The target was aq_1176, an uncharacterized protein from Aquifex aeolicus, and the sequence used may represent a single domain of it. Its binding site was a surface of strands and adjoining loops, where hydrophobic and aromatic side chains lay among many charged ones.

Target sequence: MATKAIPKEQWEKYFDNLSKNLPAVEVQLEVVDKEIGDQVEVEYSPLLGLSYDPKDDVFEIQFRETHDHLIYHPKEIYVEEEDGKITTIEVVDKEGTRYILRIKPAIPLPE

The binder was an antibody Fv with these starting chains: VH: QITLKESGPTLVKPTQTLTLTCTFSGFSSPGNIKNVSWIRQPPGKALEWLALIDSDDDKYNNPSLKSRLTVTKDTSKNQVVLTMTNMDPVDTATYYCARDAPFRALAYWGQGTLVTVSS VL: DIQMTQSPSSLSTSVGDRVTITCRASQGVKSALAWYQQKPGKAPKLLIYEISSLQSGVASRFSGSGSGTDFTFTISSLQPEDVATYFCQQNRKYPRTFGQGTKLEIK

A model of the two together, with the target as the first chain:
Amino acid sequence: MATKAIPKEQWEKYFDNLSKNLPAVEVQLEVVDKEIGDQVEVEYSPLLGLSYDPKDDVFEIQFRETHDHLIYHPKEIYVEEEDGKITTIEVVDKEGTRYILRIKPAIPLPE
Amino acid sequence: QITLKESGPTLVKPTQTLTLTCTFSGFSSPGNIKNVSWIRQPPGKALEWLALIDSDDDKYNNPSLKSRLTVTKDTSKNQVVLTMTNMDPVDTATYYCARDAPFRALAYWGQGTLVTVSS
Amino acid sequence: DIQMTQSPSSLSTSVGDRVTITCRASQGVKSALAWYQQKPGKAPKLLIYEISSLQSGVASRFSGSGSGTDFTFTISSLQPEDVATYFCQQNRKYPRTFGQGTKLEIK
Repeated sequence: MATKAIPKEQWEKYFDNLSKNLPAVEVQLEVVDKEIGDQVEVEYSPLLGLSYDPKDDVFEIQFRETHDHLIYHPKEIYVEEEDGKITTIEVVDKEGTRYILRIKPAIPLPE
Repeated sequence: QITLKESGPTLVKPTQTLTLTCTFSGFSSPGNIKNVSWIRQPPGKALEWLALIDSDDDKYNNPSLKSRLTVTKDTSKNQVVLTMTNMDPVDTATYYCARDAPFRALAYWGQGTLVTVSS
Repeated sequence: DIQMTQSPSSLSTSVGDRVTITCRASQGVKSALAWYQQKPGKAPKLLIYEISSLQSGVASRFSGSGSGTDFTFTISSLQPEDVATYFCQQNRKYPRTFGQGTKLEIK
């Protein structure tokens, strides 16, 4: 198991490539905030895609069966890998809120 | 249990500068005051978002009021301060400070303070 | 600026009725749409964020739906305590903008 920080200059391409060949997976979105606590915002649901829009500085999570989720001003993005596949993506925004995407089953690394 | 309270003058004269203070209580790091917005509401009218200061001290002002607004923090006092220059009777409103929850939802509001601008 | 237009501007209906309020954005706001309740002399209270996510402590009779530019707020069974003005708000782009409000009354 390895955790890697993705450099901000690579975010747009990284997530475009990840989403281009995205297999059928479900993602749980958990939100962790020091003042509000922990909550599951989205139970495991089919994922359509992940993207970063550098123009608006927003990370977008697209689901099939519920609305998209927008994370503004992401500051850090970490990817957890196990056996060469991605199991978890963590986005930390400018305010220190952590958005944890748990992916089932694990997905291939983008090229 | 974050609480916010606005304070400042309730009456100002046209052309004067308004200074309002938003004071936080409850759990909040003095060095990490999260997104704080100022919003106003003229009596019986719609809410208008004025300005925001974030945890990195980046500032965003409503373009319609751009040069009139200054937002600053005093982290030692758990305060955010709004300064608005050249007040006019049309600026009469209840002024609120509010704080974001995740996804930019304005979940935490002060009680508001009515500011009347009159000769 | 993204303009938010609510309909209707006022509504009078009976306890137990279903209430529907609509909000239209002048540009797409994706999921960045919230609904607030405001009672006289009080600050707004957040009810719904991200189109349809219910804020903690908010009754389940409140719901939201929609996409893109067209959004709906629903009270499934109106209660006496729901007398208030309701506002939509977009937070996709600065400046963050609110709808004009819908005043809800009970007949």

Every structure and outcome described here came from a computational prediction, and none from an experiment. Residues are numbered sequentially along each chain, not by an antibody scheme, and binder residues are marked heavy or light.

In the starting model, heavy P102 and F103 of CDR-H3 covered a patch that included target V31, I36, L70 and Y99, while heavy R104 reached target Y72 and H73. In CDR-H2, heavy D54 and D58 formed salt bridges with target K94, and heavy D56 with target K75. Heavy K34 and R99 paired with target D33 and E35, respectively. The light chain lay along target Q39, E41, H67, D68 and L70, and made salt bridges to target D56 and E60. Each variant was built on the best design so far, called the template, and compared with it.

The first variant, heavy D100I, came out level with the template in the prediction. Neither side chain at this CDR-H3 position held a steady contact with the target. Nearby contacts shifted, and heavy K34 lost its salt bridge to target D33, but exchanging a charge for a hydrophobic group had no clear net effect.

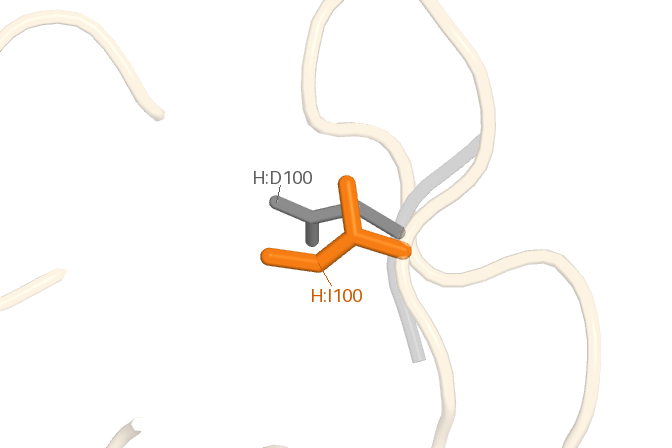
Heavy D100I, with the old side chain in gray and the new one in orange; target residues, blue in the close-ups, are too distant to appear here. In every panel, a dashed line is a polar contact in that particular model; only those that persist from model to model count as bonds in the text.

Heavy N35I, in CDR-H1, was predicted to be tolerated, and the template stayed as it was. Isoleucine rested against target E95 and kept the backbone hydrogen bond to it, as asparagine had. A bond made through the main chain can survive a change of side chain, which probably accounted for the tolerance.

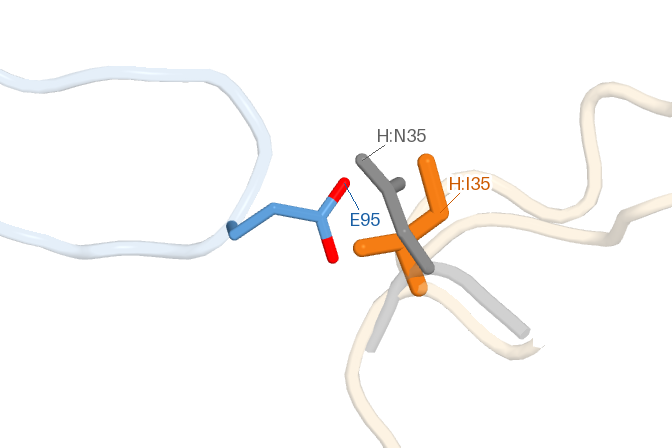
Heavy N35I beside target E95.

With heavy S29N the prediction was essentially unchanged, and the mutation was not kept. Serine and asparagine both only grazed target E35, so this CDR-H1 exchange of small polar groups had little to act on.

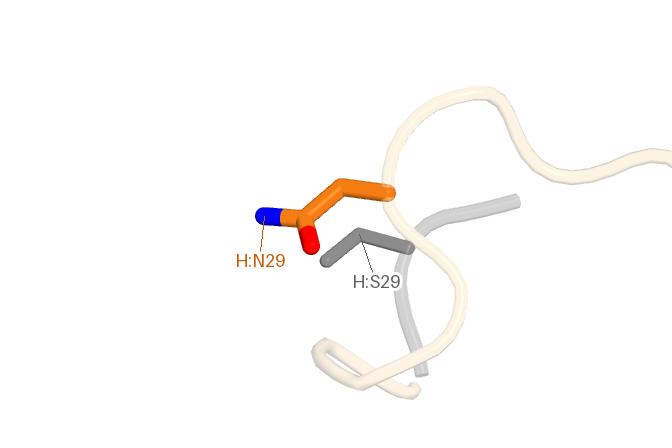
Heavy S29N, with no target residue near enough to be shown.

Heavy N35A/A101Y with light I51V/N91G came out ahead in the prediction and became the template. In CDR-H3, heavy A101 had scarcely reached target I36, whereas tyrosine packed against it. Heavy A35 retained the backbone hydrogen bond to target E95, light V51 still lay against target H67, and light G91 remained at the fringe of target Y72. Covering an isoleucine with an aromatic ring was a plausible source of the gain, but no mutation was isolated, and all four were carried forward together.

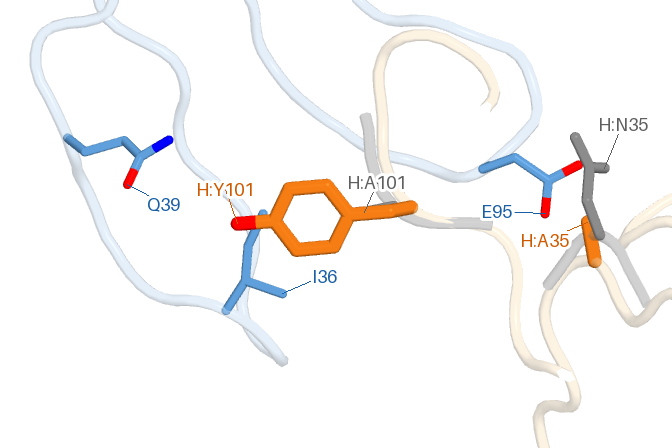
Heavy N35A/A101Y with target I36, Q39 and E95.

Heavy A35N/D56Q/R99Q was predicted to be severely damaging and was discarded. The binder could no longer be placed reliably, so only the old contacts could be interpreted. Heavy D56 had paired with target K75 and heavy R99 with target E35, and neutral glutamine can form neither salt bridge. Since heavy N35 had been compatible with the starting interface, the lost charges were the likelier cause, although their effects could not be separated.

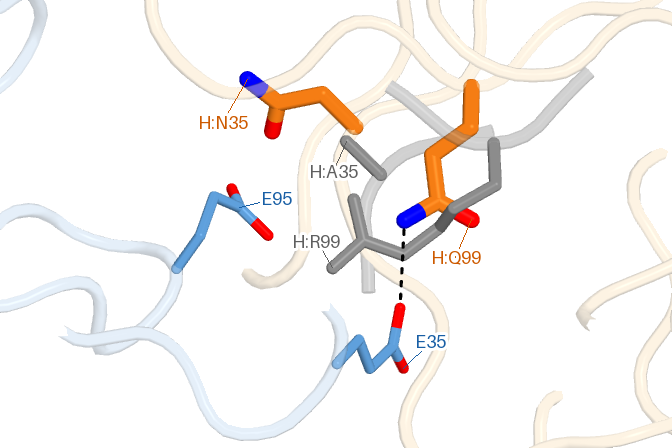
Heavy A35N/R99Q with target E35 and E95.

Heavy Y101N/R104Q/L106A with light S53N fell far behind the template in the prediction. Heavy N101 lost the tyrosine's contact with target I36, and heavy Q104 stayed against target Y72 but lacked the arginine's hydrogen bond to target H73. Light N53 preserved the hydrogen bond to target E41. Heavy position 106 had no stable target contact before or after, so any effect there was presumably on loop support. The combined changes may have loosened the fit of CDR-H3, and none was retained.

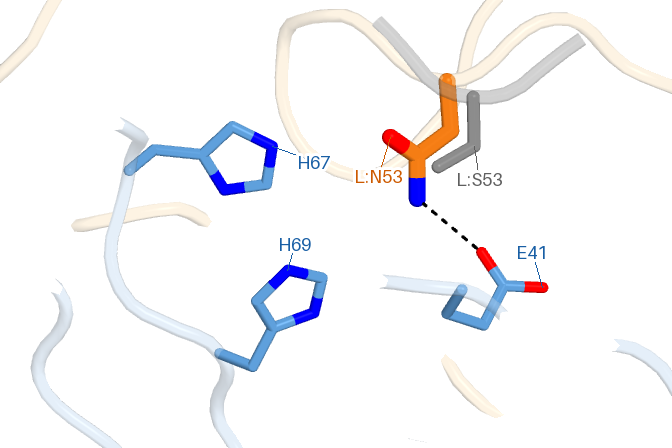
Light S53N with target E41, H67 and H69.

The single mutation heavy S28P came out behind in the prediction and was dropped. Proline in CDR-H1 packed against target K34 and E35, which serine had only brushed. Elsewhere, however, heavy Y101 left target I36, and heavy S55 lost its packing and backbone hydrogen bond with target E95. Proline restricts the backbone, so the local contact may have come at the price of a poorer fit for other loops.

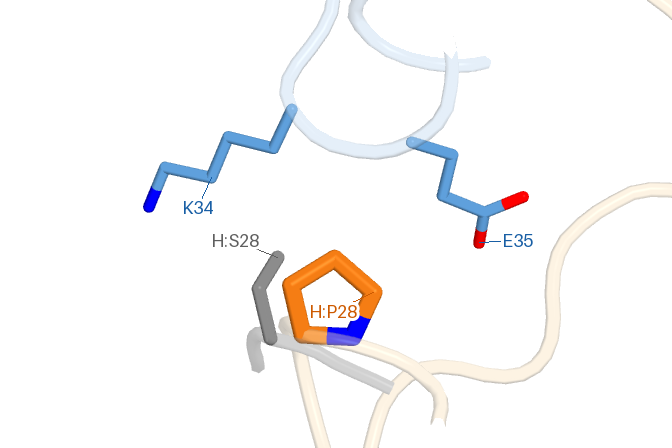
Heavy S28P next to target K34 and E35.

Heavy S29V/Y101A with light V51I/G91S was predicted to be neutral, leaving the template in place. Heavy V29 gained a backbone hydrogen bond to target E35, as did its neighbour heavy S28, while heavy A101 gave up most of the contact with target I36. Light I51 still met target H67, and light S91 made no lasting contact. Either the new bonds offset the loss of the tyrosine, or the tyrosine mattered less than its packing suggested.

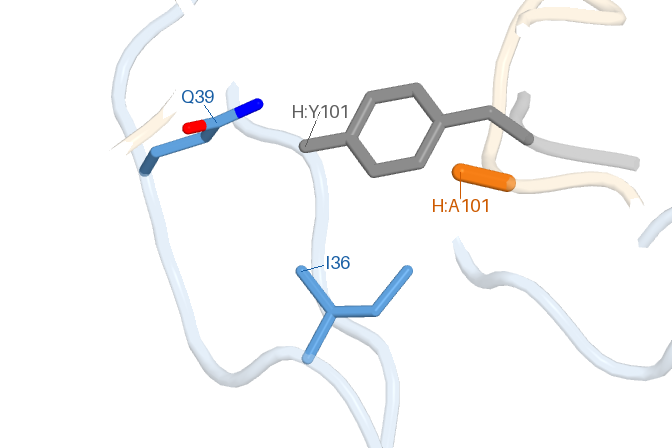
Heavy Y101A with target I36 and Q39.

Light A32V was predicted to be slightly advantageous and entered the template. Alanine at this CDR-L1 position had hardly reached target Y72, whereas valine packed against both target L70 and Y72. Its extra methyl groups probably filled space beside these hydrophobic side chains. The small gain came despite the loss of the salt bridge between light R92 and target D56.

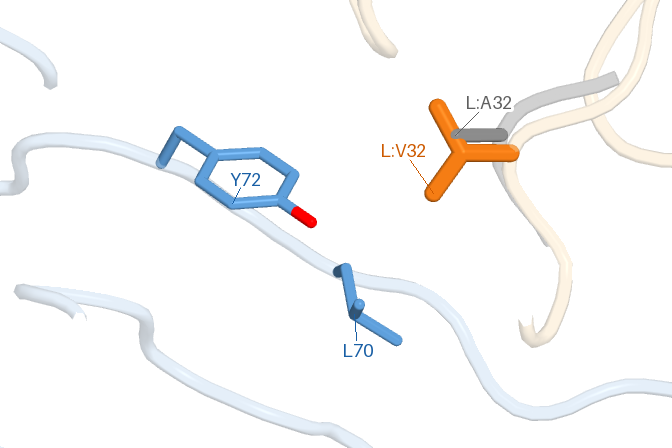
Light A32V with target L70 and Y72.

Heavy D54W came out far behind in the prediction and was rejected. The aspartate had lain against target K94 and formed a salt bridge with it, though it also sat near the like charge of target E95. With tryptophan, no dependable arrangement of the complex emerged. The mutation removed a charge and added a large ring at once, and either could have disrupted the fit of CDR-H2 around the lysine.

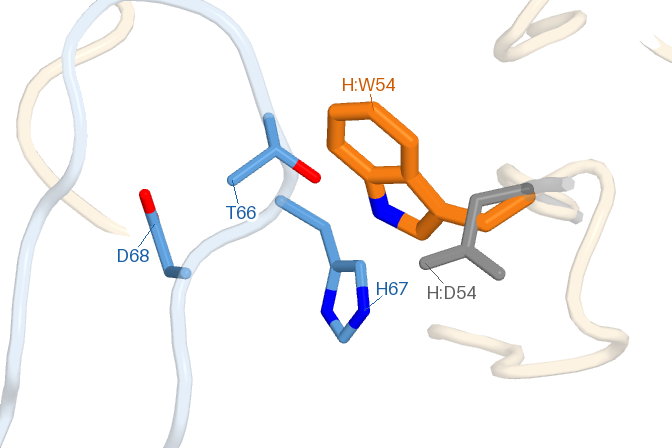
Heavy D54W, with the old binder laid onto the new pose and target T66, H67 and D68 drawn.

Heavy P30S with light V29I/K93S made no appreciable difference to the prediction and was not adopted. None of these positions engaged the target steadily in either form. Indirect changes ran both ways: light R92 regained its salt bridge to target D56, while heavy I2 and Y108 lost contact with target E35 and I36, respectively.

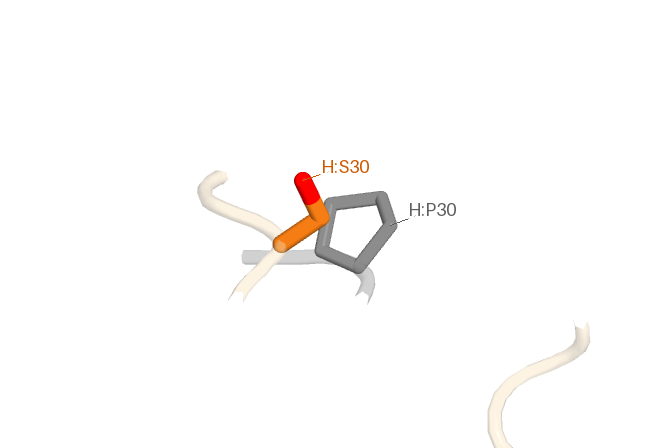
Heavy P30S, with no target residue within drawing distance.

For heavy D54Y/R104A with light E50L, the predicted damage was large, and the template was retained. Heavy Y54 lay against target K94 and E95 but could not replace the salt bridge, and heavy A104 lost the contacts with target Y72 and H73. In CDR-L2, light L50 kept the contact with target H69 and added packing and a backbone hydrogen bond to target H67. The added contacts apparently did not make up for the lost ones, although the responsible mutation could not be singled out.

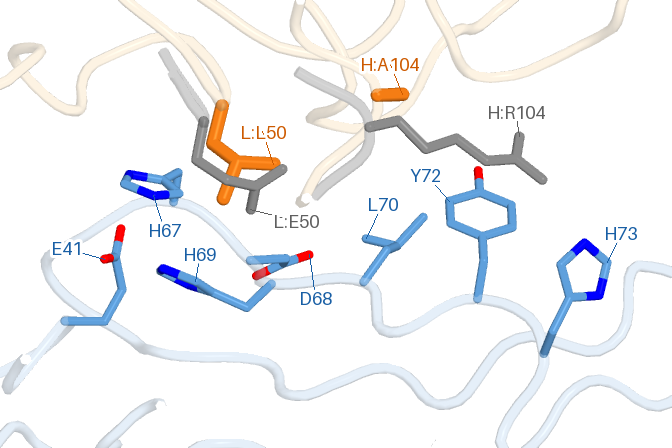
Light E50L and heavy R104A among target residues including H67, H69, Y72 and H73.

Heavy D56Q/R104M with light S31R/E50L finished far behind in the prediction and was set aside. No trustworthy model of this complex was obtained. In the template, heavy D56 had paired with target K75, heavy R104 had hydrogen-bonded to target H73, light S31 had bonded to the backbone of target D68, and light E50 had touched target H69. Every mutation altered a charge at a contact site, so several causes were possible.

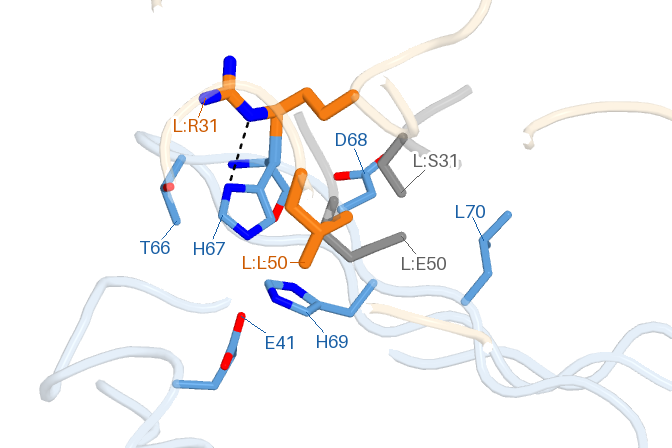
Light S31R/E50L with target E41 and the stretch from T66 to L70.

Heavy R99K was predicted to be tolerated without any advantage, so arginine remained. Lysine preserved the salt bridge from CDR-H3 to target E35. This suggested that a positive charge was sufficient here and that the particular shape of arginine was not required.

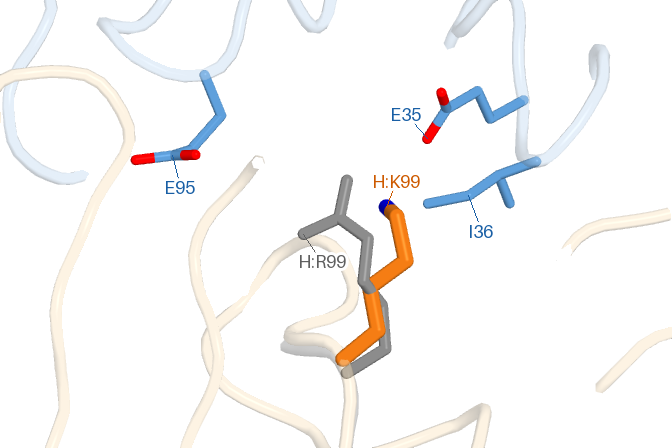
Heavy R99K with target E35, I36 and E95.

Heavy K34R/P102W/F103Y with light V51R was predicted to be damaging and went no further. Heavy R34 added salt bridges to target E35 and E95, and light R51 stayed against target H67. However, heavy W102 lay on target Y72, H73 and E95, away from the proline's partners, target V31, I36 and Y99. Heavy Y103 hydrogen-bonded to target E41 and still touched target Y99, but lost target V31, H69 and L70. Disturbing the hydrophobic centre probably cost more than the new polar contacts returned.

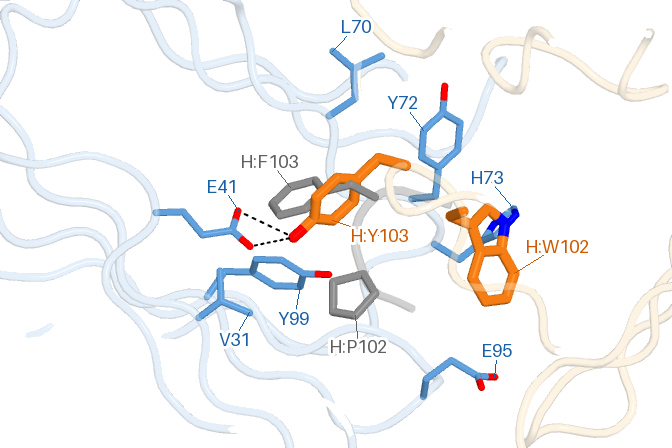
Heavy P102W/F103Y with target V31, E41, L70, Y72, H73, E95 and Y99.

Heavy D100I with light V29I/R96Y came out slightly ahead in the prediction, and all three mutations passed into the template. Heavy I100 now packed against target E95, where aspartate had made no steady contact. Neither light mutation engaged the target directly, but light R92 in CDR-L3 recovered its salt bridge to target D56 and gained contacts with target L70 and Y72. Heavy D100I and light V29I had each appeared in a neutral variant, so the gain may have depended on light R96Y, on the combination or on the changed template.

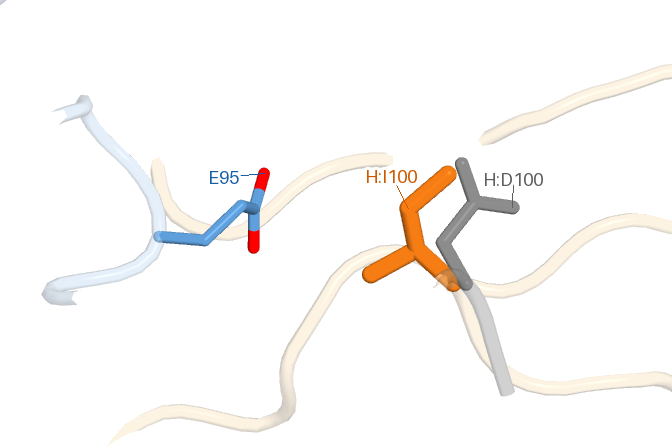
Heavy D100I beside target E95.

Light S31K/V32L/V51Y came out behind in the prediction and was not kept. Light K31 still touched target H67 but lost the serine's hydrogen bond to the backbone of target D68. Light L32 and Y51 reached only the partners that the valines already had, and heavy R104 lost its hydrogen bond to target H73. The larger side chains may have crowded a surface that was already filled.

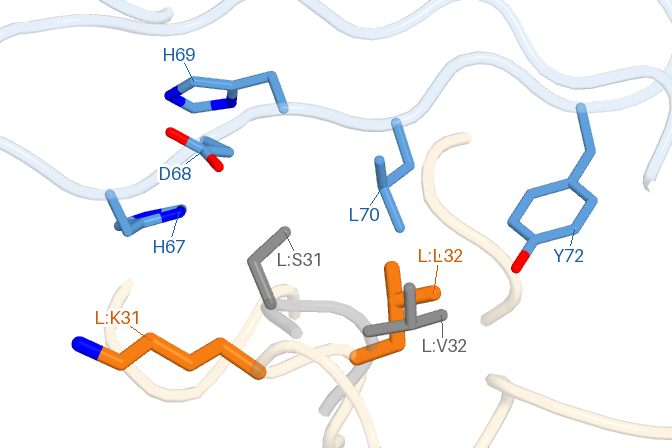
Light S31K/V32L with target H67, D68, H69, L70 and Y72.

The best design overall therefore carried heavy N35A/D100I/A101Y and light V29I/A32V/I51V/N91G/R96Y. It came out far ahead of the starting design in the prediction, and its interface was modelled with confidence.

Final sequences: VH: QITLKESGPTLVKPTQTLTLTCTFSGFSSPGNIKAVSWIRQPPGKALEWLALIDSDDDKYNNPSLKSRLTVTKDTSKNQVVLTMTNMDPVDTATYYCARIYPFRALAYWGQGTLVTVSS VL: DIQMTQSPSSLSTSVGDRVTITCRASQGIKSVLAWYQQKPGKAPKLLIYEVSSLQSGVASRFSGSGSGTDFTFTISSLQPEDVATYFCQQGRKYPYTFGQGTKLEIK

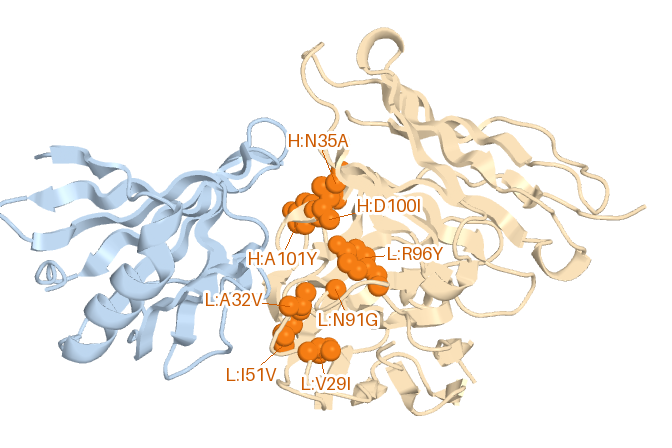
The whole final complex, with the target in pale blue, the binder in pale orange and the side chains that differ from the start as orange spheres.

Taken together, the predictions favored a hydrophobic centre surrounded by matched charges. At the centre, they preferred compact heavy P102 on target V31 and I36, and nonpolar, aromatic heavy F103 on target V31, H69, L70 and Y99. Light V32 extended the packing over target L70 and Y72 and gave the only gain, a slight one, traced to a single mutation. Heavy I100 and Y101 added contacts within improved variants, but neither was shown to be necessary.

Around that centre, the favored designs kept acidic heavy D54, D56 and D58 facing target K75 and K94, and arginine or lysine at heavy position 99 facing target E35. They also kept heavy R104 at target Y72 and H73, and small, polar light S31 at the backbone of target D68. Heavy position 35, which bonded through its backbone, accepted varied side chains.

The predictions argued against bulky aromatics at heavy position 54 and proline at heavy position 28. With less certainty, because the mutations came in groups, they also disfavored neutralizing heavy D56, R99 or R104 or light E50, enlarging heavy P102 and F103, and adding bulk at light positions 31, 32 and 51 together. They favored modest additions of packing that left the central fit and the heavy chain's charge pairs intact.